# Fitting a helical minibinder to a DUF6966 protein

How can a helix cover exposed hydrophobic side chains while accommodating the acidic groups and bare backbone beside them? That is the problem posed by this site on a DUF6966 domain-containing protein from Paraburkholderia.

Target sequence, possibly one domain of the protein: MPSEIDALAQMLDQAEALLRSYGQVRCAEWLTKDARLIRSLDGYGLEHLLSAYGGMGSLNDVVLQRSNGGAGVLLDVCDKGLFDKLRSEIYDLARGLRTGKSK

Starting binder, 90 residues: MAERFLELVREFSEAVESGRASAGELRRMIREMERALKEVRRLARRREAEAGGEAGRRRFRRALEEYRTAILLLSYMKRELRKALKRMAA

Structure prediction before any mutation:
Amino acid sequence: MPSEIDALAQMLDQAEALLRSYGQVRCAEWLTKDARLIRSLDGYGLEHLLSAYGGMGSLNDVVLQRSNGGAGVLLDVCDKGLFDKLRSEIYDLARGLRTGKSK
Amino acid sequence: MAERFLELVREFSEAVESGRASAGELRRMIREMERALKEVRRLARRREAEAGGEAGRRRFRRALEEYRTAILLLSYMKRELRKALKRMAA
């Protein structure tokens, strides 16, 4: 069973890959940096990750859209659901770690 | 083992959130965080050496992960203290 730190980094990798596949390169690079910092136990990674959830251009503003209709629409819906889940779980775990209330 | 370090993070977080810490108190807290980081890193290295390898790491997994969590959070709290001190100097 992975540690909470490893689980967080793994979710960041998954979110990064999904974002990159949709051309969201800037957001993907943000999460790549955070995953690296968190794996090295650098608290800046946690600070930088949580700052990505606020303000304009935050992770909360990201739209996963590749197709404009057509055969890929169902895949885009599934990927949006996955990203929404990852985004929420990443935030919850990062916040839980910050407060020392993680399970 | 690592519980003491997590309690320190909580205590200092509460002190910063209260807004009543002086610049001198913040500098003292930063020095305490630096000492705590040095100590927890030393303890983590020693425990990892005592574990000896992959089998040993499985046996001591919880303790090693607690030290990793403490290192991350102490690193984070030290940054928060420095930001609070910088805000007072501005």
């Amino acid at each position: 069973m992975p540690s909470e730190i490893d689980a967080l980094a793994q979710m960041l990798d998954q979110a990064e890959a999904l974002l990159r596949s949709y051309g969201q390169v800037r957001c993907a690079e943000w999460l790549t940096k955070d995953a690296r910092l968190i794996r090295s136990l650098d608290g800046y990674g946690l600070e930088h990750l949580l700052s990505a959830y606020g303000g304009m251009g935050s992770l909360n503003d990201v739209v996963l859209q590749r197709s404009n209709g057509g055969a890929g629409v169902l895949l885009d819906v599934c990927d949006k659901g996955l990203f929404d889940k990852l985004r929420s779980e990443i935030y919850d775990l990062a916040r839980g770690l910050r407060t020392g209330k993680s399970k | 083992m690592a519980e003491r370090f997590l309690e320190l993070v909580r205590e200092f977080s509460e002190a910063v959130e209260s807004g009543r810490a002086s610049a001198g108190e913040l500098r003292r807290m930063i020095r305490e965080m630096e000492r705590a980081l040095k100590e927890v890193r030393r303890l983590a290295r020693r425990r990892e050496a005592e574990a000896g390898g992959e089998a040993g790491r499985r046996r001591f997994r919880r303790a090693l992960e607690e030290y990793r969590t403490a290192i991350l959070l102490l690193s984070y709290m030290k940054r928060e203290l420095r930001k609070a001190l910088k805000r007072m100097a501005a």

Nothing here has been assayed: the structures and all effects on binding are a model's predictions.

The starting binder meets the target through helix 3, which lies across the target's hydrophobic I5, L41, L46 and L97 and near its acidic D6 and E47. Each design makes one mutation in the parent, meaning the best binder so far.

## Around the binding helix

What happens when M77T puts a small, polar side chain into helix 3?

Prediction: The design is more likely to bind, by the model. Neither methionine nor threonine keeps a steady hold on the target, so the contacts do not explain the gain. M77T is carried forward in the new parent.

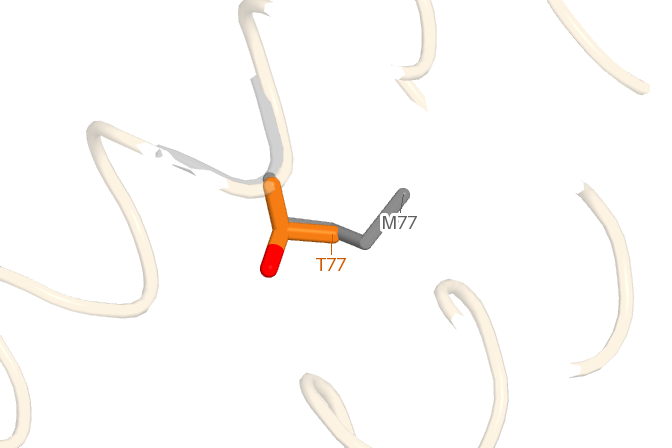
M77T, with the old side chain in gray and the new in orange; target residues, blue in the close-ups, are too distant to be drawn here. Each close-up shows one of several predicted models, with close polar atoms joined by dashes; the text goes by what most predictions agree on, which may be fewer bonds.

Does L74M, also in helix 3, make a difference?

Prediction: Expected affinity is about the same. Branched leucine and flexible methionine are hydrophobic residues of similar size, and neither consistently touches the target. The parent keeps L74.

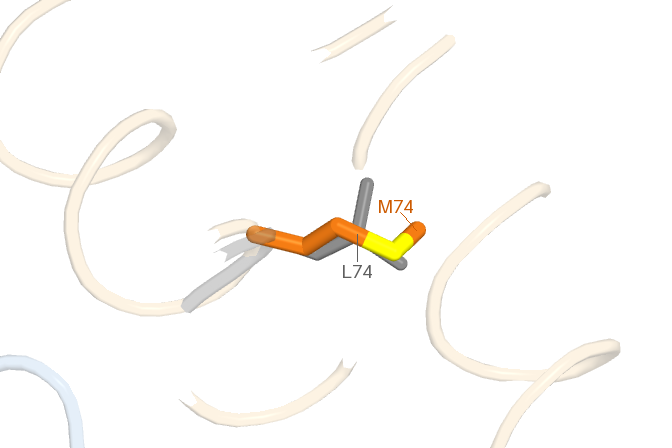
L74M, with no target residue near enough to show.

What does reversing a charge in helix 2 with E48R do?

Prediction: Binding is essentially unchanged, by the model. Position 48 makes no lasting contact with either charge. Elsewhere, binder R10 gains a hydrogen bond to the backbone of target G100, but this brings no evident benefit, and E48 stays.

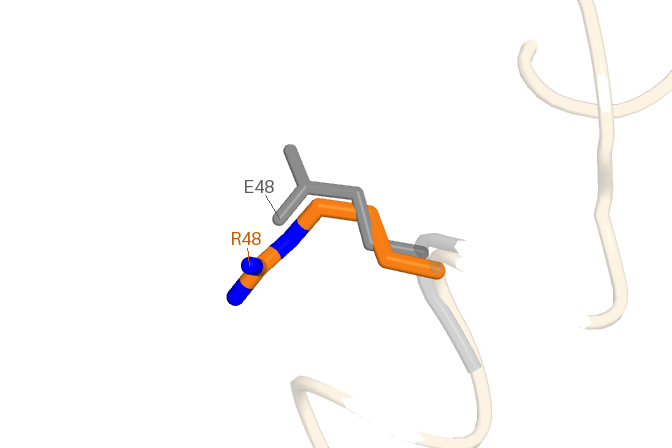
E48R, with no target residue within drawing range.

## The face of helix 3

How does S75L, a change from small and polar to larger and hydrophobic, fare?

Prediction: The result is a large predicted loss. In the parent, S75 forms a hydrogen bond to the backbone of target G43. With leucine, the model cannot place the binder reliably, so no new contacts can be read. Leucine has no hydroxyl to make that bond, and its bulk probably prevents such a close approach to the target backbone. S75 is retained.

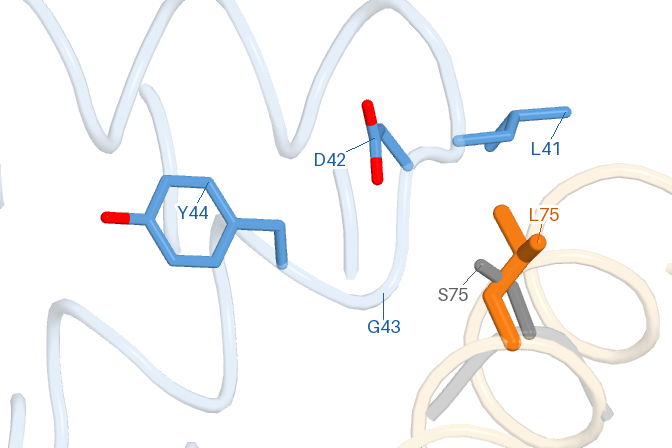
S75L laid onto the parent's pose, with target L41, D42, G43 and Y44.

What if R68N replaces a long, positive side chain with a short amide?

Prediction: The mutation is expected to reduce affinity sharply. Binder R68 forms a salt bridge with target D6, hydrogen-bonds to target S3 and rests against target I5 and L41. Arginine suits this mixed patch because it carries a charged tip on a hydrocarbon stem. Asparagine has neither the charge nor the reach, which may be why this design has no trustworthy bound arrangement. It is set aside.

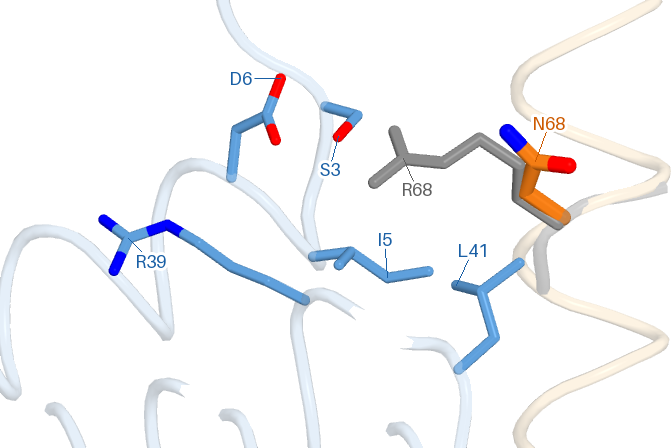
R68N beside target S3, I5, D6, R39 and L41.

And R68S, which puts serine at the same position?

Prediction: This design is less likely to bind, by the model. Serine still touches target L41 but gives up arginine's contacts with S3, I5 and D6. Lost charge and reach are again plausible causes, though the contacts do not reveal why serine costs less than asparagine. The parent is unchanged.

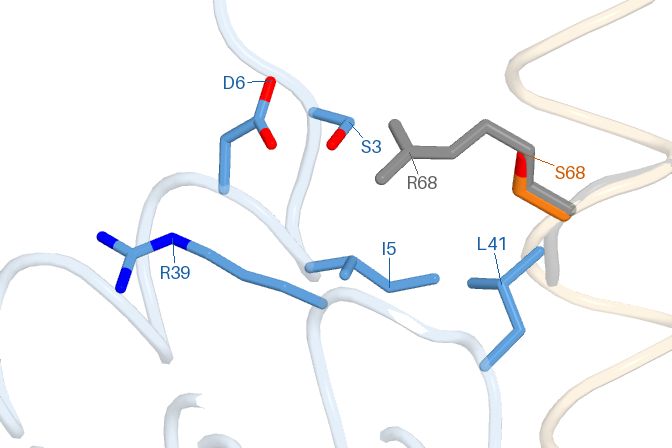
R68S with target S3, I5, D6, R39 and L41 around it.

Does it matter if E65Q removes a negative charge one turn away?

Prediction: There is no clear predicted gain or loss. Binder E65 lies against target S3 and hydrogen-bonds to it, but also sits near the negative target D6. Glutamine stays against S3, with neither the charge conflict nor the hydrogen bond. The two changes may cancel, and E65 remains.

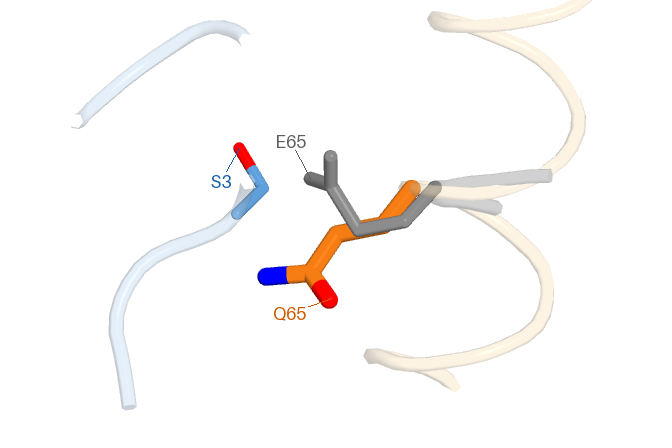
E65Q next to target S3.

What comes of I71L, an exchange between isomers?

Prediction: The modelled interface deteriorates. Both side chains lie against target L41, so the contacts alone give no reason. Isoleucine branches closer to the backbone than leucine does, and that shape may fit L41 more snugly. The parent keeps I71.

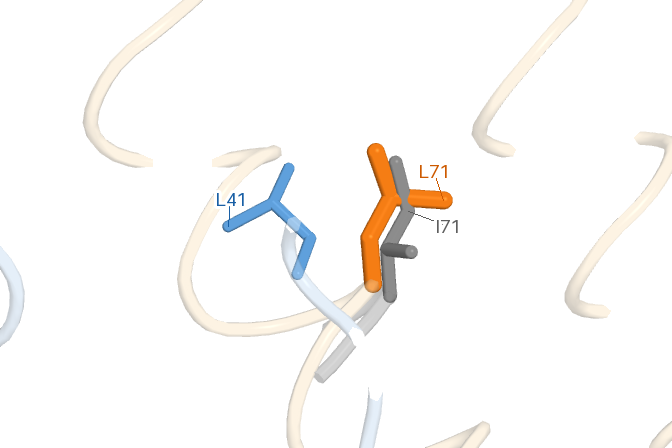
I71L next to target L41.

How does R68Q, with a longer amide than asparagine, compare with the parent?

Prediction: It is predicted to impair binding. Like serine, glutamine keeps only the contact with target L41, losing those with S3, I5 and D6. All three neutral, shorter replacements fall behind arginine, suggesting that this position uses its charge and length together. R68 stays.

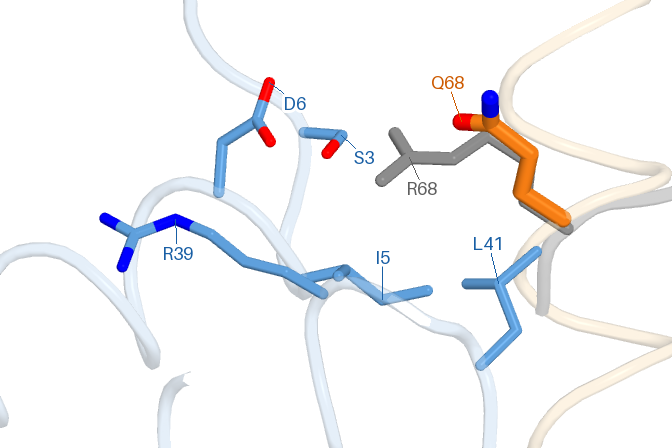
R68Q among target S3, I5, D6, R39 and L41.

What follows when T69F introduces an aromatic ring next door?

Prediction: The mutation is expected to reduce affinity. Binder T69 only grazes target I5 and L97, whereas phenylalanine lies against target L97, G100 and S102. The added contact does not account for a loss, although the ring might force the target's C-terminal loop into a less favorable position. T69 is kept.

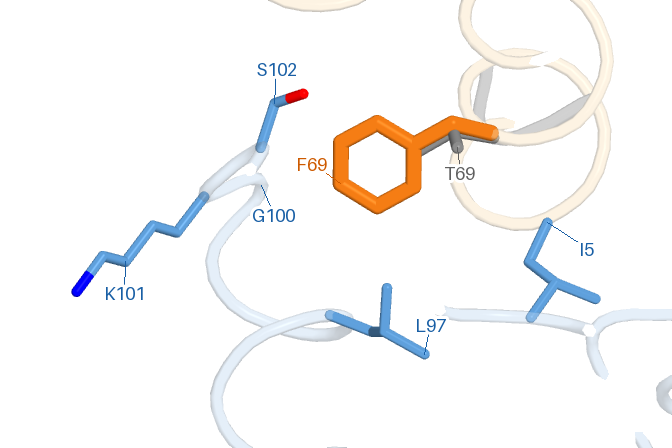
T69F with target I5, L97, G100, K101 and S102.

What is the effect of R79K, which trades one positive residue for another?

Prediction: The design is far less likely to bind, by the model. Binder R79 rests on target Y44 and forms a salt bridge with target E47. With lysine, the binder's placement becomes uncertain. Charge alone therefore seems insufficient: arginine's flat guanidinium group can lie against a ring while pairing with a carboxylate, a combination that lysine's compact amine may not manage. R79 remains.

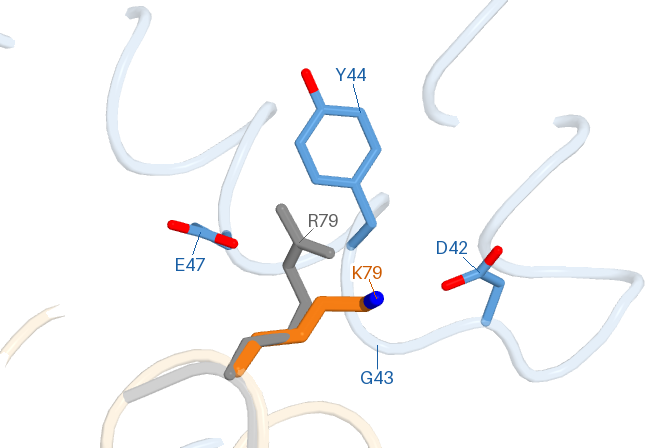
R79K near target D42, G43, Y44 and E47.

## The rim of the interface and beyond

Does Y67L, which removes an aromatic ring from helix 3, change anything?

Prediction: Modelled binding stays about level. Neither residue is in regular contact with the target. The neighboring binder R68 loses its hydrogen bond to target S3, which suggests that this bond is a minor part of the arginine's contribution. The mutation is not adopted.

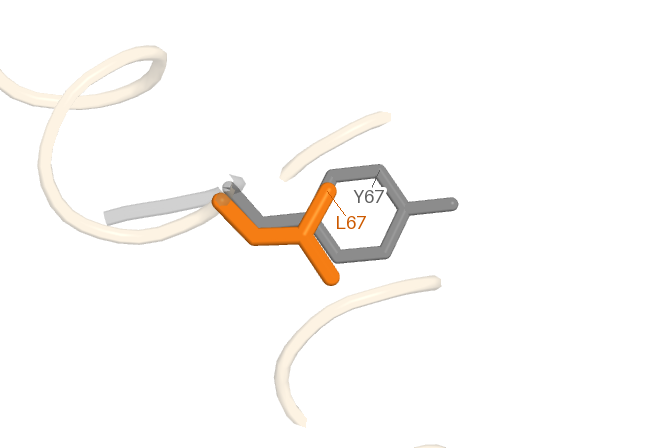
Y67L, with no target residue close enough to appear.

What happens when E80Q turns an acid in helix 3 into an amide?

Prediction: The mutation is predicted to improve binding. Binder E80 holds a negative charge close to that of target E47. Glutamine is similar in size but neutral, and it hydrogen-bonds to E47, so a repulsion probably gives way to an attraction. Binder R10 also gains a hydrogen bond to the backbone of target G100, though that bond appears with E48R to no clear effect. E80Q joins M77T in the parent.

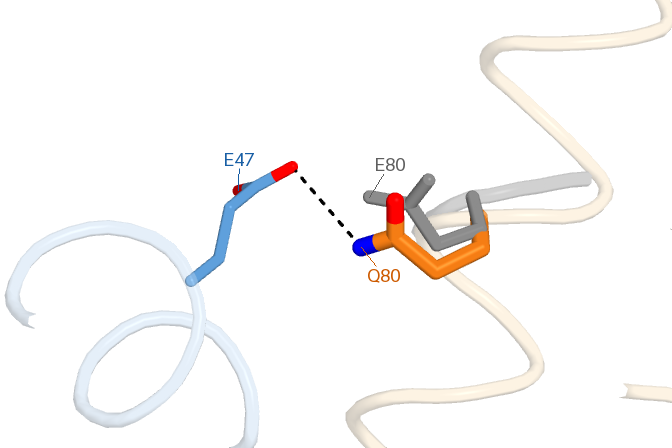
E80Q alongside target E47.

How does the new parent respond to E65A, which trims a side chain to a methyl group?

Prediction: Expected affinity hardly moves. In this parent, E65 simply leans on target S3, and alanine only brushes it. Together with E65Q, this suggests that position 65 contributes little overall. E65 is left in place.

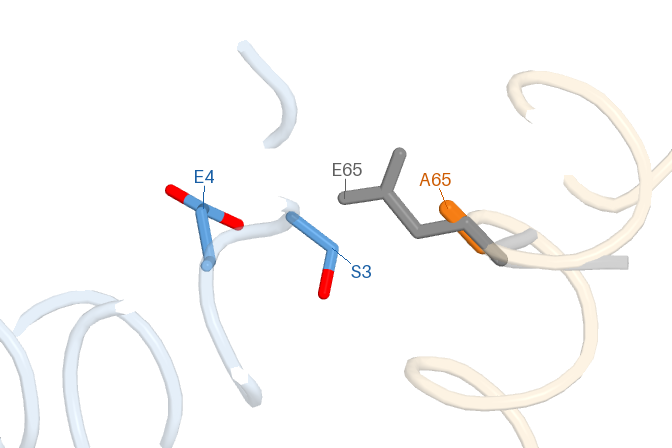
E65A with target S3 and E4.

What does L73D, from hydrophobic to acidic, do in helix 3?

Prediction: It brings a predicted loss. Binder L73 sits against target L97, a natural pairing of hydrocarbon side chains. Aspartate instead hydrogen-bonds to the backbone of target G100, while binder L72 picks up contact with target L46. These additions apparently do not repay the lost packing and the cost of partly removing a carboxylate from water. The parent retains L73.

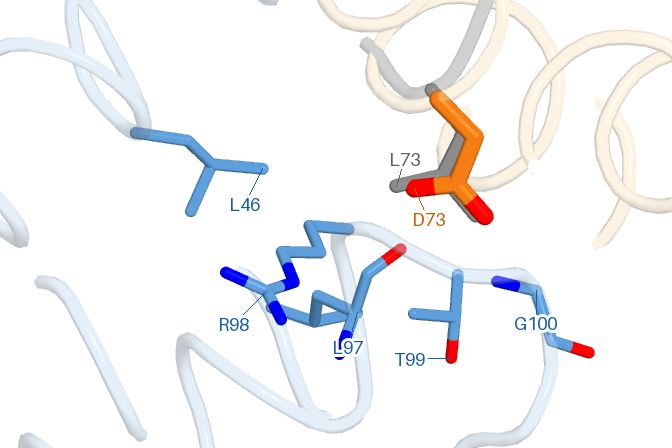
L73D among target L46, L97, R98, T99 and G100.

What if L6F enlarges a hydrophobic side chain in helix 1?

Prediction: The mutation is expected to enhance affinity. Binder L6 has no persistent contact with the target, but phenylalanine reaches target K103, whose long hydrocarbon stem can suit a ring. Binder V9 and S13 now also meet target T99, and binder R10 hydrogen-bonds to the backbone of target K103. The gain may thus come from helix 1 engaging the target's C-terminal loop more broadly. L6F is carried forward.

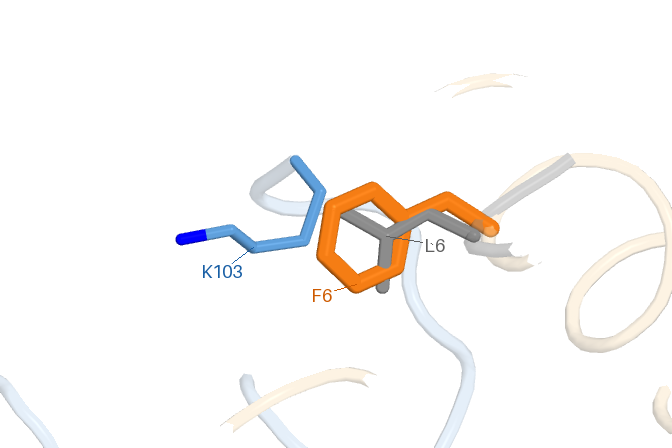
L6F beside target K103.

Does shortening a side chain near the end of helix 3 with M88A matter?

Prediction: The design is about as likely to bind as its parent, by the model. Neither methionine nor alanine makes a sustained contact with the target here, and M88 stays.

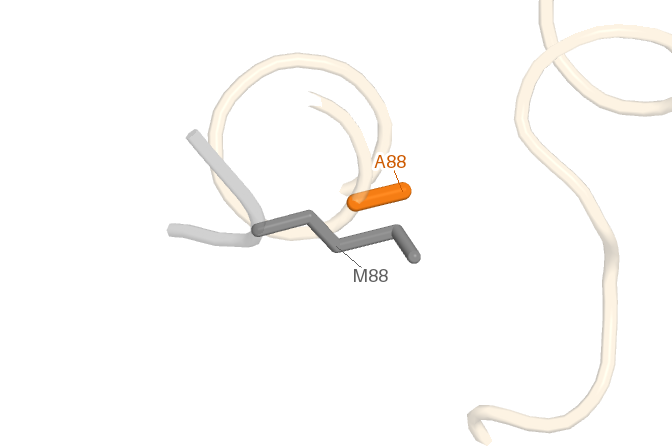
M88A, with no target residue near enough to draw.

## The whole interface

The best design combines M77T, E80Q and L6F. By the model, it is far more likely to bind than the starting binder, and its interface is predicted with confidence.

Final sequence: MAERFFELVREFSEAVESGRASAGELRRMIREMERALKEVRRLARRREAEAGGEAGRRRFRRALEEYRTAILLLSYTKRQLRKALKRMAA

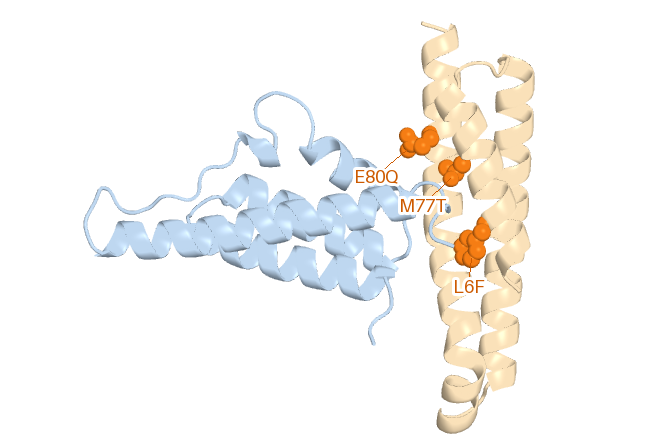
The final complex, with the target in pale blue, the binder in pale orange and the side chains that differ from the start as orange spheres.

The predictions favor a helix with a hydrophobic middle flanked by arginines. Binder R68 pairs with target D6 while covering I5 and L41, and binder R79 pairs with target E47 while resting on Y44. Between them, they favor isoleucine at 71 against target L41, leucine at 73 against target L97, and a small hydrogen-bonding serine at 75 against the backbone of target G43. Binder L72 and Y76 add packing, and binder K83 forms a salt bridge with target E47, though no mutation tests these positions.

At the rim, the model prefers an aromatic ring at binder position 6, facing the target's C-terminal loop, and a neutral amide at 80. Binder Q80 shows no steady bond to target E47 in the final complex, so removing the charge may matter more than adding the bond. Threonine is favored at binder position 77 for reasons the contacts leave open, while 48, 65, 67, 74 and 88 tolerate the changes tried.

The predictions argue against bulk at binder positions 69 and 75, an acid at 73 or 80, and shorter neutral residues at 68. Even I71L and R79K bring predicted losses, so this target appears to ask for particular side-chain shapes as well as matching charge and hydrophobicity.